Designing a minibinder for a DUF1573 domain

The edge of a beta strand offers backbone hydrogen bonds to almost any sequence that can lie beside it. The chemical problem is to choose side chains that hold a binder in register while suiting the greasy and charged groups nearby. Here the strands and their adjoining loops belong to a DUF1573 domain-containing protein from a Desulfobacteraceae bacterium.

Target sequence: MLPGGEGGITLKVDTRGYSGRVHKSATVYSNDPRSKSRLITLEAFIRPLISIAPAVVYLEGKTGHIVKTSVEIKGKRGRELTLEPVHFDLQDKVVYTLEEIEPGIKYTVHFSNVQDLSGTSFGLLRLKTNYPEKPEVSIRIRCRFGP

Starting minibinder, 76 residues: QFRLSDHEADAVLRLSPFDNLIGETKYPRNNILFAELRFRQTFPMEVEPNEDDEDEAVADGDDDGGPTLTATATNQ

The predicted pose of the binder on its target:
Amino acid sequence: MLPGGEGGITLKVDTRGYSGRVHKSATVYSNDPRSKSRLITLEAFIRPLISIAPAVVYLEGKTGHIVKTSVEIKGKRGRELTLEPVHFDLQDKVVYTLEEIEPGIKYTVHFSNVQDLSGTSFGLLRLKTNYPEKPEVSIRIRCRFGP
Amino acid sequence: QFRLSDHEADAVLRLSPFDNLIGETKYPRNNILFAELRFRQTFPMEVEPNEDDEDEAVADGDDDGGPTLTATATNQ
């Protein structure tokens, strides 16, 4: 290294499959006796284009009881979102409805179990979107009913 | 500090200030947020990511640690 030279640091944050607040740091070391270590702090707030909360639905209870829960789906502000269910594999066990709470902006998917559901089941609701960047979203469903 | 967008997410990326920083470029690529920092430095540098920062994590599935930071130093 030459005196008066130039150094570089490249930071990479992989955001795949993640949303929310990210707080990371790294320590920069050098042979400079006046600055042997230094902290870099990196903050990011990652917001997906389509928000799904919660992404996993739990329907749990006693056989004979009806449990209801819901999932909120929201698009990007100022950009119309449309949703079309294209796959659902719990037809005999779970009933769902898709409700447009705020046209093109906010949707709720309502889930409930059938009356006599028993045992453990897993399923998926897949919805097609009009966002070319995110053409499909999924809601996972887990059921557990018994005595 | 600036806003980043990519194909599936928006992100805001904020870095701590440095006295000897002479250049800074931040951009998204394929859901990776990049920050490329250039420094006026008389000594070679190394960088090592720290562990156990407080993230408020919401994963889409089976995520075992949230987003990962990779850091690389280049000296000339």

All structures and binding effects described here are computed rather than measured. Each candidate carries substitutions in the binder and is compared with the working design, the best so far.

Is predicted binding lower or higher after L33F+E48K+D53G? Lower, so the starting design stays. Binder position 33 keeps its backbone hydrogen bond to target Val13, but the new ring lies against target Leu42 instead of Thr15. Binder Lys48 adds contact with target Tyr29, and Gly53 only grazes target His23. The larger ring or the loss of negative charge could be responsible.

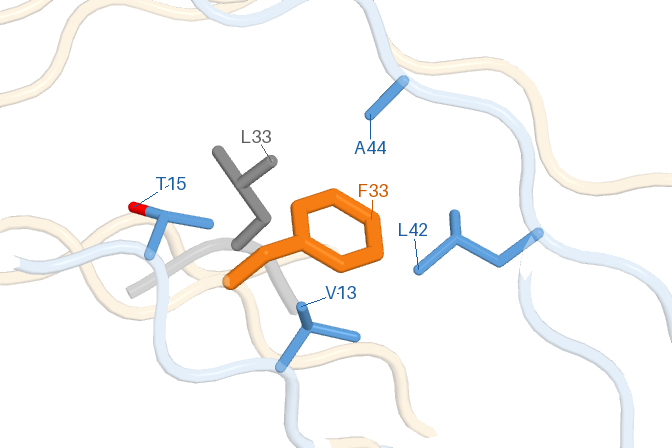
L33F beside target Val13, Thr15 and Leu42, with the old side chain gray, the new one orange and target residues blue. The close-ups each come from a single predicted structure, whose polar contacts are dashed; the text follows the consensus of the predictions, so the two can differ.

Does L37F+R38F+E56A make this a weaker binder in the model? Yes, weaker, and it is set aside. Binder Phe37 gains nonpolar contact with target Ile9 and Leu11, while position 38 trades a salt bridge with target Glu6 for contact with Leu2. Binder Arg40 takes over that bridge, and Ala56 keeps its backbone bond to target Arg21, so the contacts do not readily explain the decline.

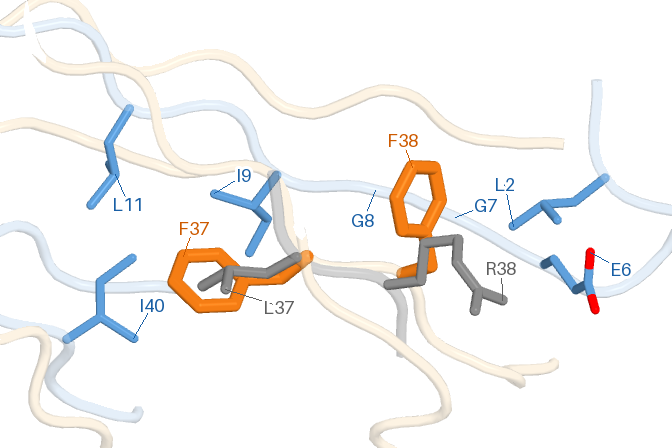
L37F+R38F with target Leu2, Glu6, Ile9 and Leu11.

Would one expect the H7R candidate to bind less well than the working design? No, comparable binding is expected, and it is not adopted. Binder His7 only brushes target Leu49, whereas arginine reaches target Thr15, Gly17, Ile46 and Pro48 and hydrogen-bonds to the Tyr18 backbone. Losing the backbone bond between binder Thr68 and target Asp14 may offset these gains.

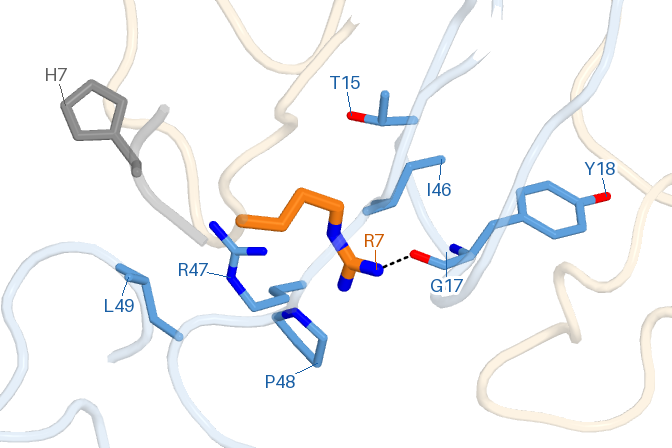
H7R near target Thr15, Tyr18, Ile46 and Pro48, with the old binder laid onto the new pose.

Does D10E+I32A+L33R strengthen or weaken the modelled complex? It weakens it greatly and is dropped. In the working design, binder Ile32 rests on target Lys12, binder Leu33 rests on target Thr15, and binder Asp10 skims target Phe45 and Arg47. The candidate cannot be placed reliably, so its contacts are unknown. Removing neighbouring hydrophobic side chains may unsettle the strand that pairs with target Val13.

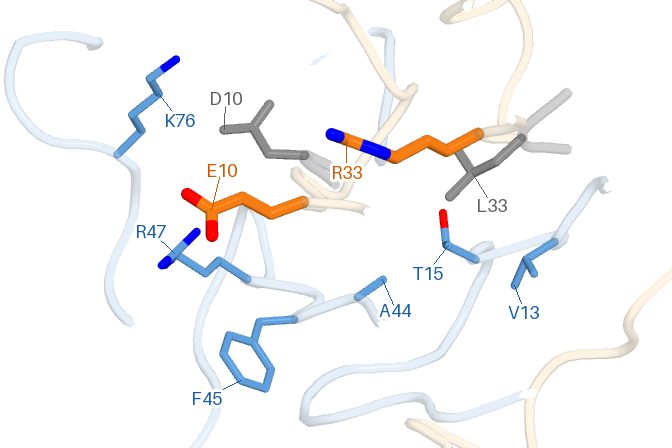
D10E+L33R with target Val13, Thr15, Phe45 and Arg47.

Does L33S+F39M+P44R bring a predicted gain in affinity? No, a large loss, and the working design stands. Binder Leu33, Phe39 and Pro44 ordinarily touch target Thr15, Ile9 and Met1, respectively. Again no trustworthy bound arrangement emerges. Giving up a leucine, an aromatic ring and a rigid proline could cost both packing and shape, though their shares cannot be separated.

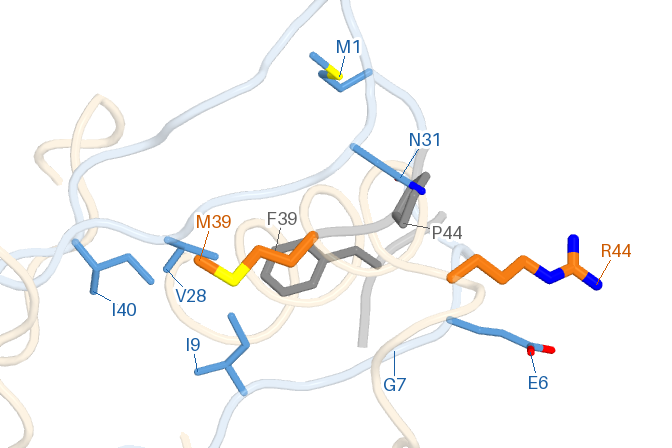
F39M+P44R with target Met1, Gly7 and Ile9.

Is computed binding lower or higher after T74D? Neither; it is essentially the same, and threonine stays. Binder position 74 keeps its backbone bond to target Gly8, and aspartate adds some packing there. A contact made mainly through the backbone plausibly tolerates this change of side chain.

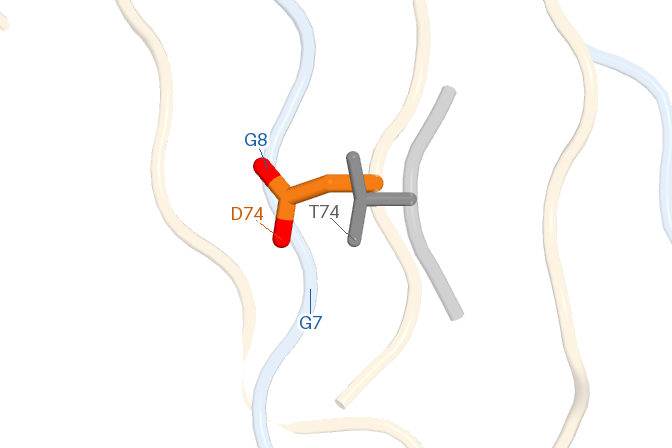
T74D beside target Gly7 and Gly8.

Is E8D+N20Y+E48Q predicted to make a weaker binder? Yes, weaker, so it is not kept. Where binder Glu8 merely grazes target Leu49, Asp8 forms a backbone bond with target Arg47 and a salt bridge with Lys76. Binder Tyr20 hardly reaches target Asp32, and binder Gln48 still pairs with target Thr27. These seemingly favorable contacts leave the result unexplained.

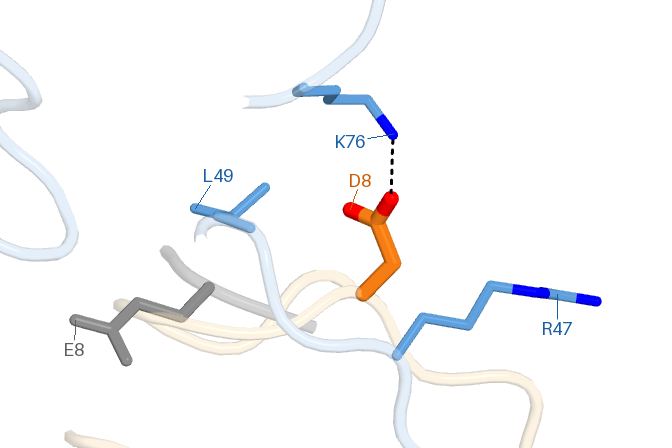
E8D near target Arg47, Leu49 and Lys76, with the old binder laid onto the new pose.

Would one anticipate poorer binding from D63Q? No, comparable binding is anticipated, and aspartate remains. This binder loop position lightly touches target Tyr18 before, and Arg16, Gly17 and Tyr18 after. It is probably too peripheral for its charge to matter much.

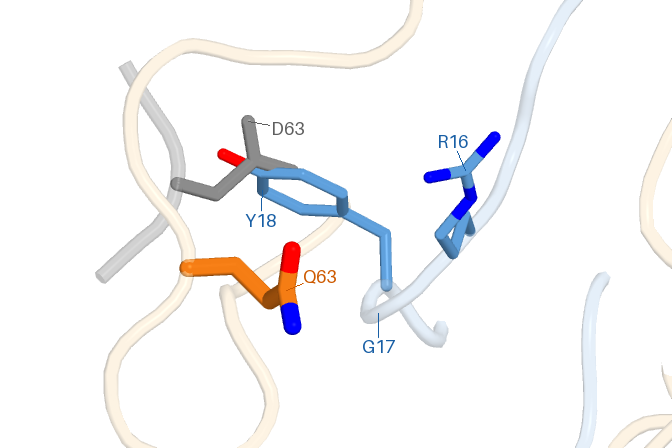
D63Q near target Arg16, Gly17 and Tyr18, with the old binder laid onto the new pose.

Does S5G strengthen or weaken the predicted complex? It strengthens it, and this candidate becomes the working design. Binder Ser5 has no lasting target contact, and glycine only brushes target Leu49 and Glu133. Elsewhere, binder Ala9, Ile32 and Met45 gain packing against target Ile46, Asp14 and Ile9, respectively, while binder Leu33 leaves target Thr15. Glycine allows backbone angles that serine disfavors, so it may let the adjoining strand settle against the target.

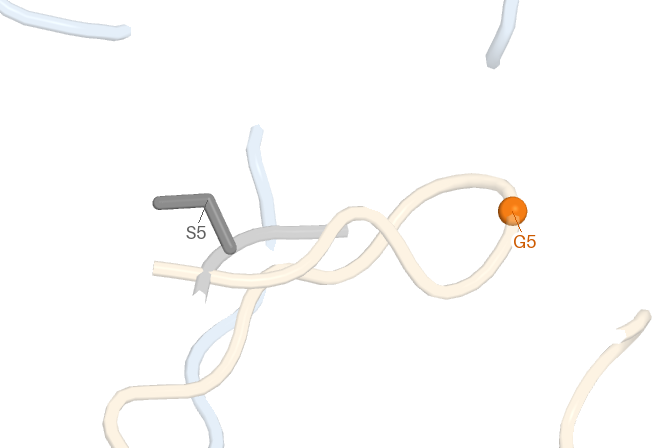
S5G, with the old binder laid onto the new pose and no target residue close enough to draw.

Is Leu13's replacement, L13Y, a gain-of-affinity substitution in the model? No, it sharply reduces predicted affinity, and leucine stays. Binder Leu13 nestles against target Ile40 and Leu42, while tyrosine retains only the Leu42 contact. Since nothing else is substituted, the likely lesson is that this aliphatic patch suits a compact branched side chain better than a long ring with a polar tip.

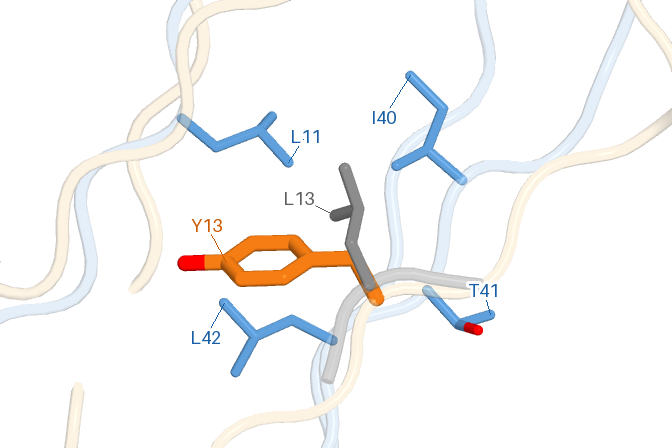
L13Y with target Leu11, Ile40 and Leu42.

Is predicted binding lower or higher after D6Q+A9G+F18L? Much lower, and the candidate is discarded. At binder position 6, a salt bridge to target Lys134 becomes a hydrogen bond. Binder Gly9 lacks the methyl group that rests on target Ile46, and binder Leu18 keeps the phenylalanine's contact with target Arg38 but not Val28. Each substitution thins an interaction, and any could contribute.

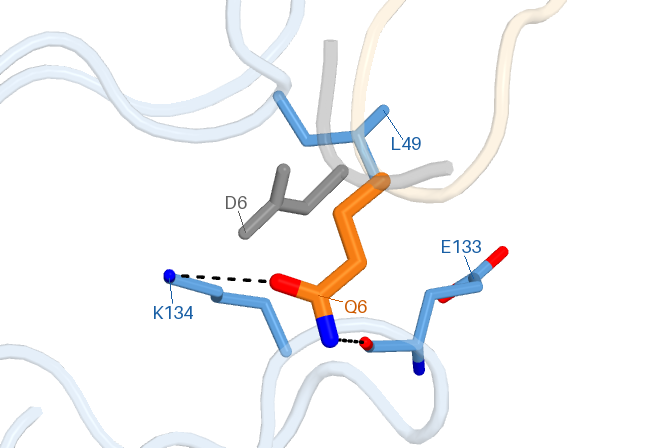
D6Q with target Leu49, Glu133 and Lys134.

Does D6L+D10N+E48R make the modelled binder weaker? Yes, far weaker, so it is dropped. Binder Asp6 pairs with the backbone of target Leu49 and forms a salt bridge with Lys134, whereas leucine makes no stable contact. Binder Asn10 keeps the backbone bond to target Phe45 but loses the bridge to Arg47. Binder position 48 retains its contacts, which suggests that the missing acids at 6 and 10 matter more, although neither is changed alone.

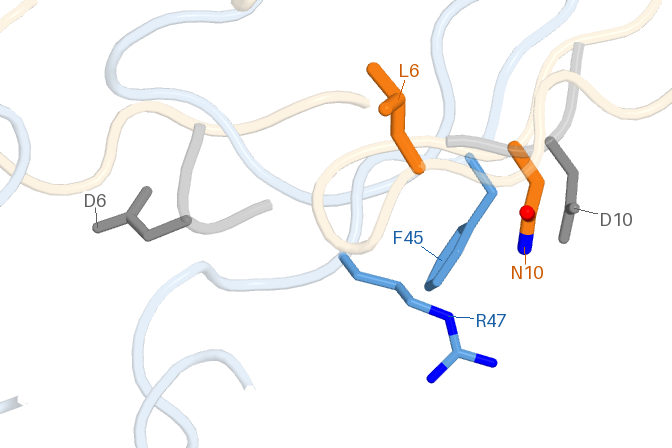
D6L+D10N with target Phe45 and Arg47, the old binder laid onto the new pose.

Would one expect R3K+E46R+V58S to bind less well than the working design? No, better binding is expected, and all three are carried forward. Binder Lys3 preserves the salt bridge to target Glu133 without the arginine's close approach to target Arg79, which may ease repulsion. Binder Arg46 adds packing to its backbone bond with target Tyr29. Binder Ser58 still pairs with target Ser19 but gives up valine's packing on Ser19, Gly20 and Phe45. The credit belongs to the set.

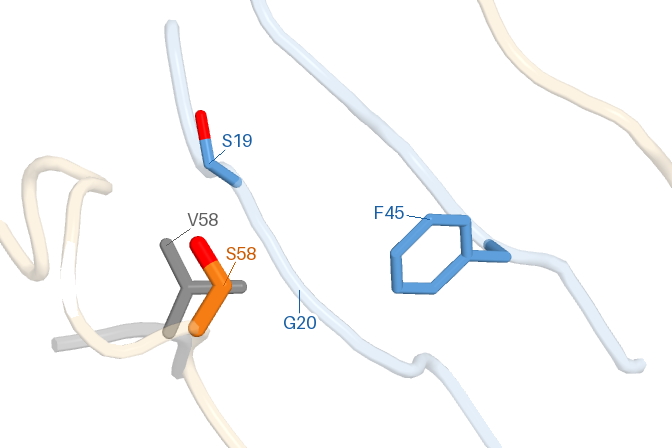
V58S with target Ser19, Gly20 and Phe45.

Does K3Q+E36H+L37F strengthen or weaken the computed complex? It weakens it and is not retained. Neutral Gln3 on the binder loses the salt bridge to target Glu133. Binder His36 adds a hydrogen bond to target Thr10, and the ring at position 37 meets target Leu11 where leucine meets Ile40. The bridge from binder Arg14 to target Glu43 also disappears, and a new one from binder Arg38 to target Glu6 apparently does not compensate.

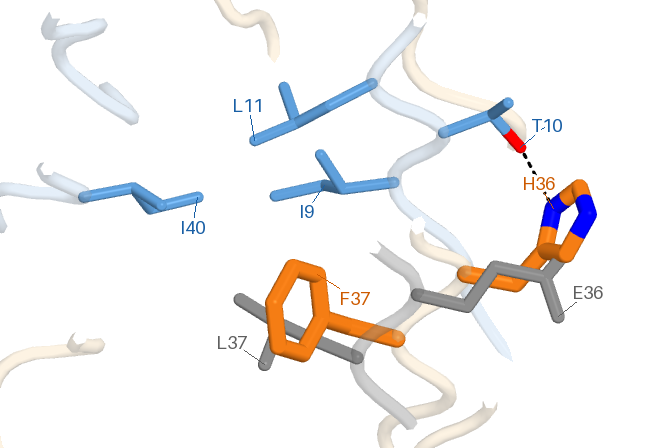
E36H+L37F with target Thr10, Leu11 and Ile40.

Does A9S+I32V+Q41L raise predicted affinity? No, it lowers it greatly, leaving the working design in place. Binder Ser9 still touches target Ile46 but brings a hydroxyl to that greasy side chain. The shorter binder Val32 holds target Lys12 and loses Asp14, while binder Leu41 adds contact with target Glu6 and Gly7. Binder Leu13 also slips off target Ile40, so poorer packing along the strands may outweigh the gain in the loop.

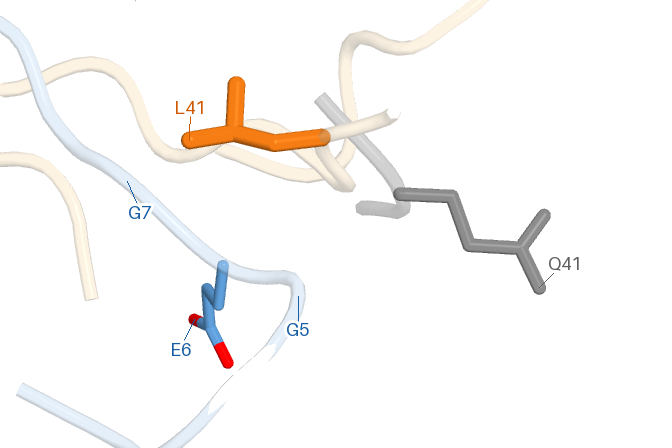
Q41L near target Gly5, Glu6 and Gly7, with the old binder laid onto the new pose.

Is modelled binding lower or higher after R14Q+E36R+A71N? Far lower, and the candidate is set aside. Binder Gln14 keeps its backbone bond to target Thr41 but cannot replace arginine's salt bridge to Glu43. Binder Arg36 loses most of the glutamate's contact with target Thr10, and position 71 remains marginal. The lost charge pair is a plausible cause, as is binder Leu13 again parting from target Ile40.

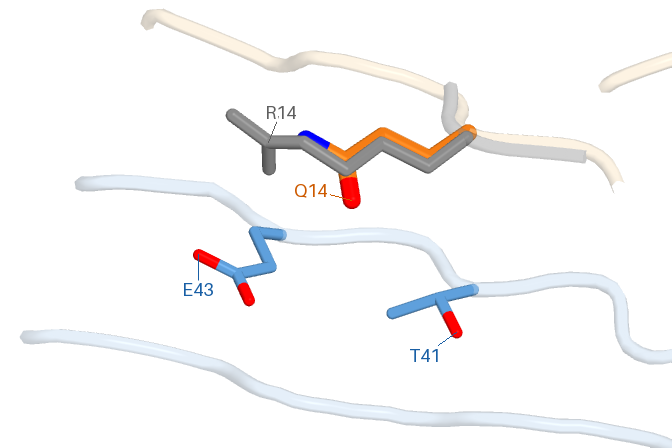
R14Q with target Thr41 and Glu43.

The best design overall carries R3K+S5G+E46R+V58S and is predicted to bind far better than the start, with a confidently modelled interface.

Final sequence: QFKLGDHEADAVLRLSPFDNLIGETKYPRNNILFAELRFRQTFPMRVEPNEDDEDEASADGDDDGGPTLTATATNQ

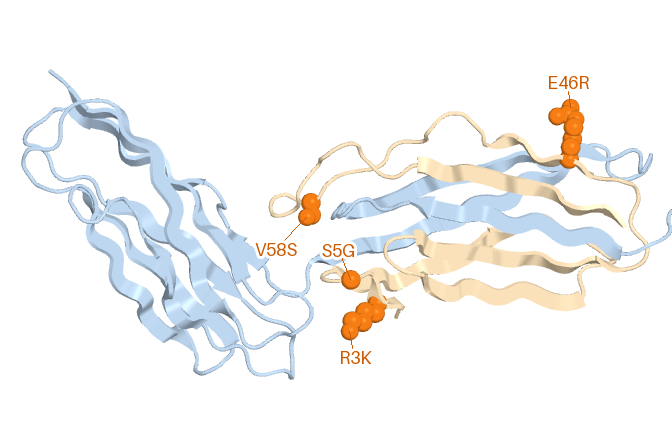
The whole final complex, with the target pale blue, the binder pale orange and side chains that differ from the start as orange spheres.

The predictions favor a binder that pairs its backbone along several target strands. Binder residues 6 to 16 follow target Leu49 back to Leu39, binder 31 to 42 and 68 to 76 flank the target strand around Leu11, and binder 46 to 50 follow target Tyr29 to Ser25. Nonpolar side chains support this frame: binder Leu13 on target Ile40 and Leu42, Ala9 on target Ile46, Phe18 on target Val28, Phe39 on target Ile9, and the binder's Ile32 and Leu33. The favored charges are complementary, with acids at binder 6 and 10 facing target Lys134 and Arg47, and bases at binder 3 and 14 facing target Glu133 and Glu43.

The clearest preferences are for glycine over serine at binder position 5 and leucine over tyrosine at 13, since the others rest on grouped substitutions. Binder positions 7, 63 and 74 tolerate the changes tried. The predictions favor avoiding phenylalanine at 37, polar replacements at the nonpolar positions and neutral replacements in those salt bridges, even when a candidate gains contacts elsewhere.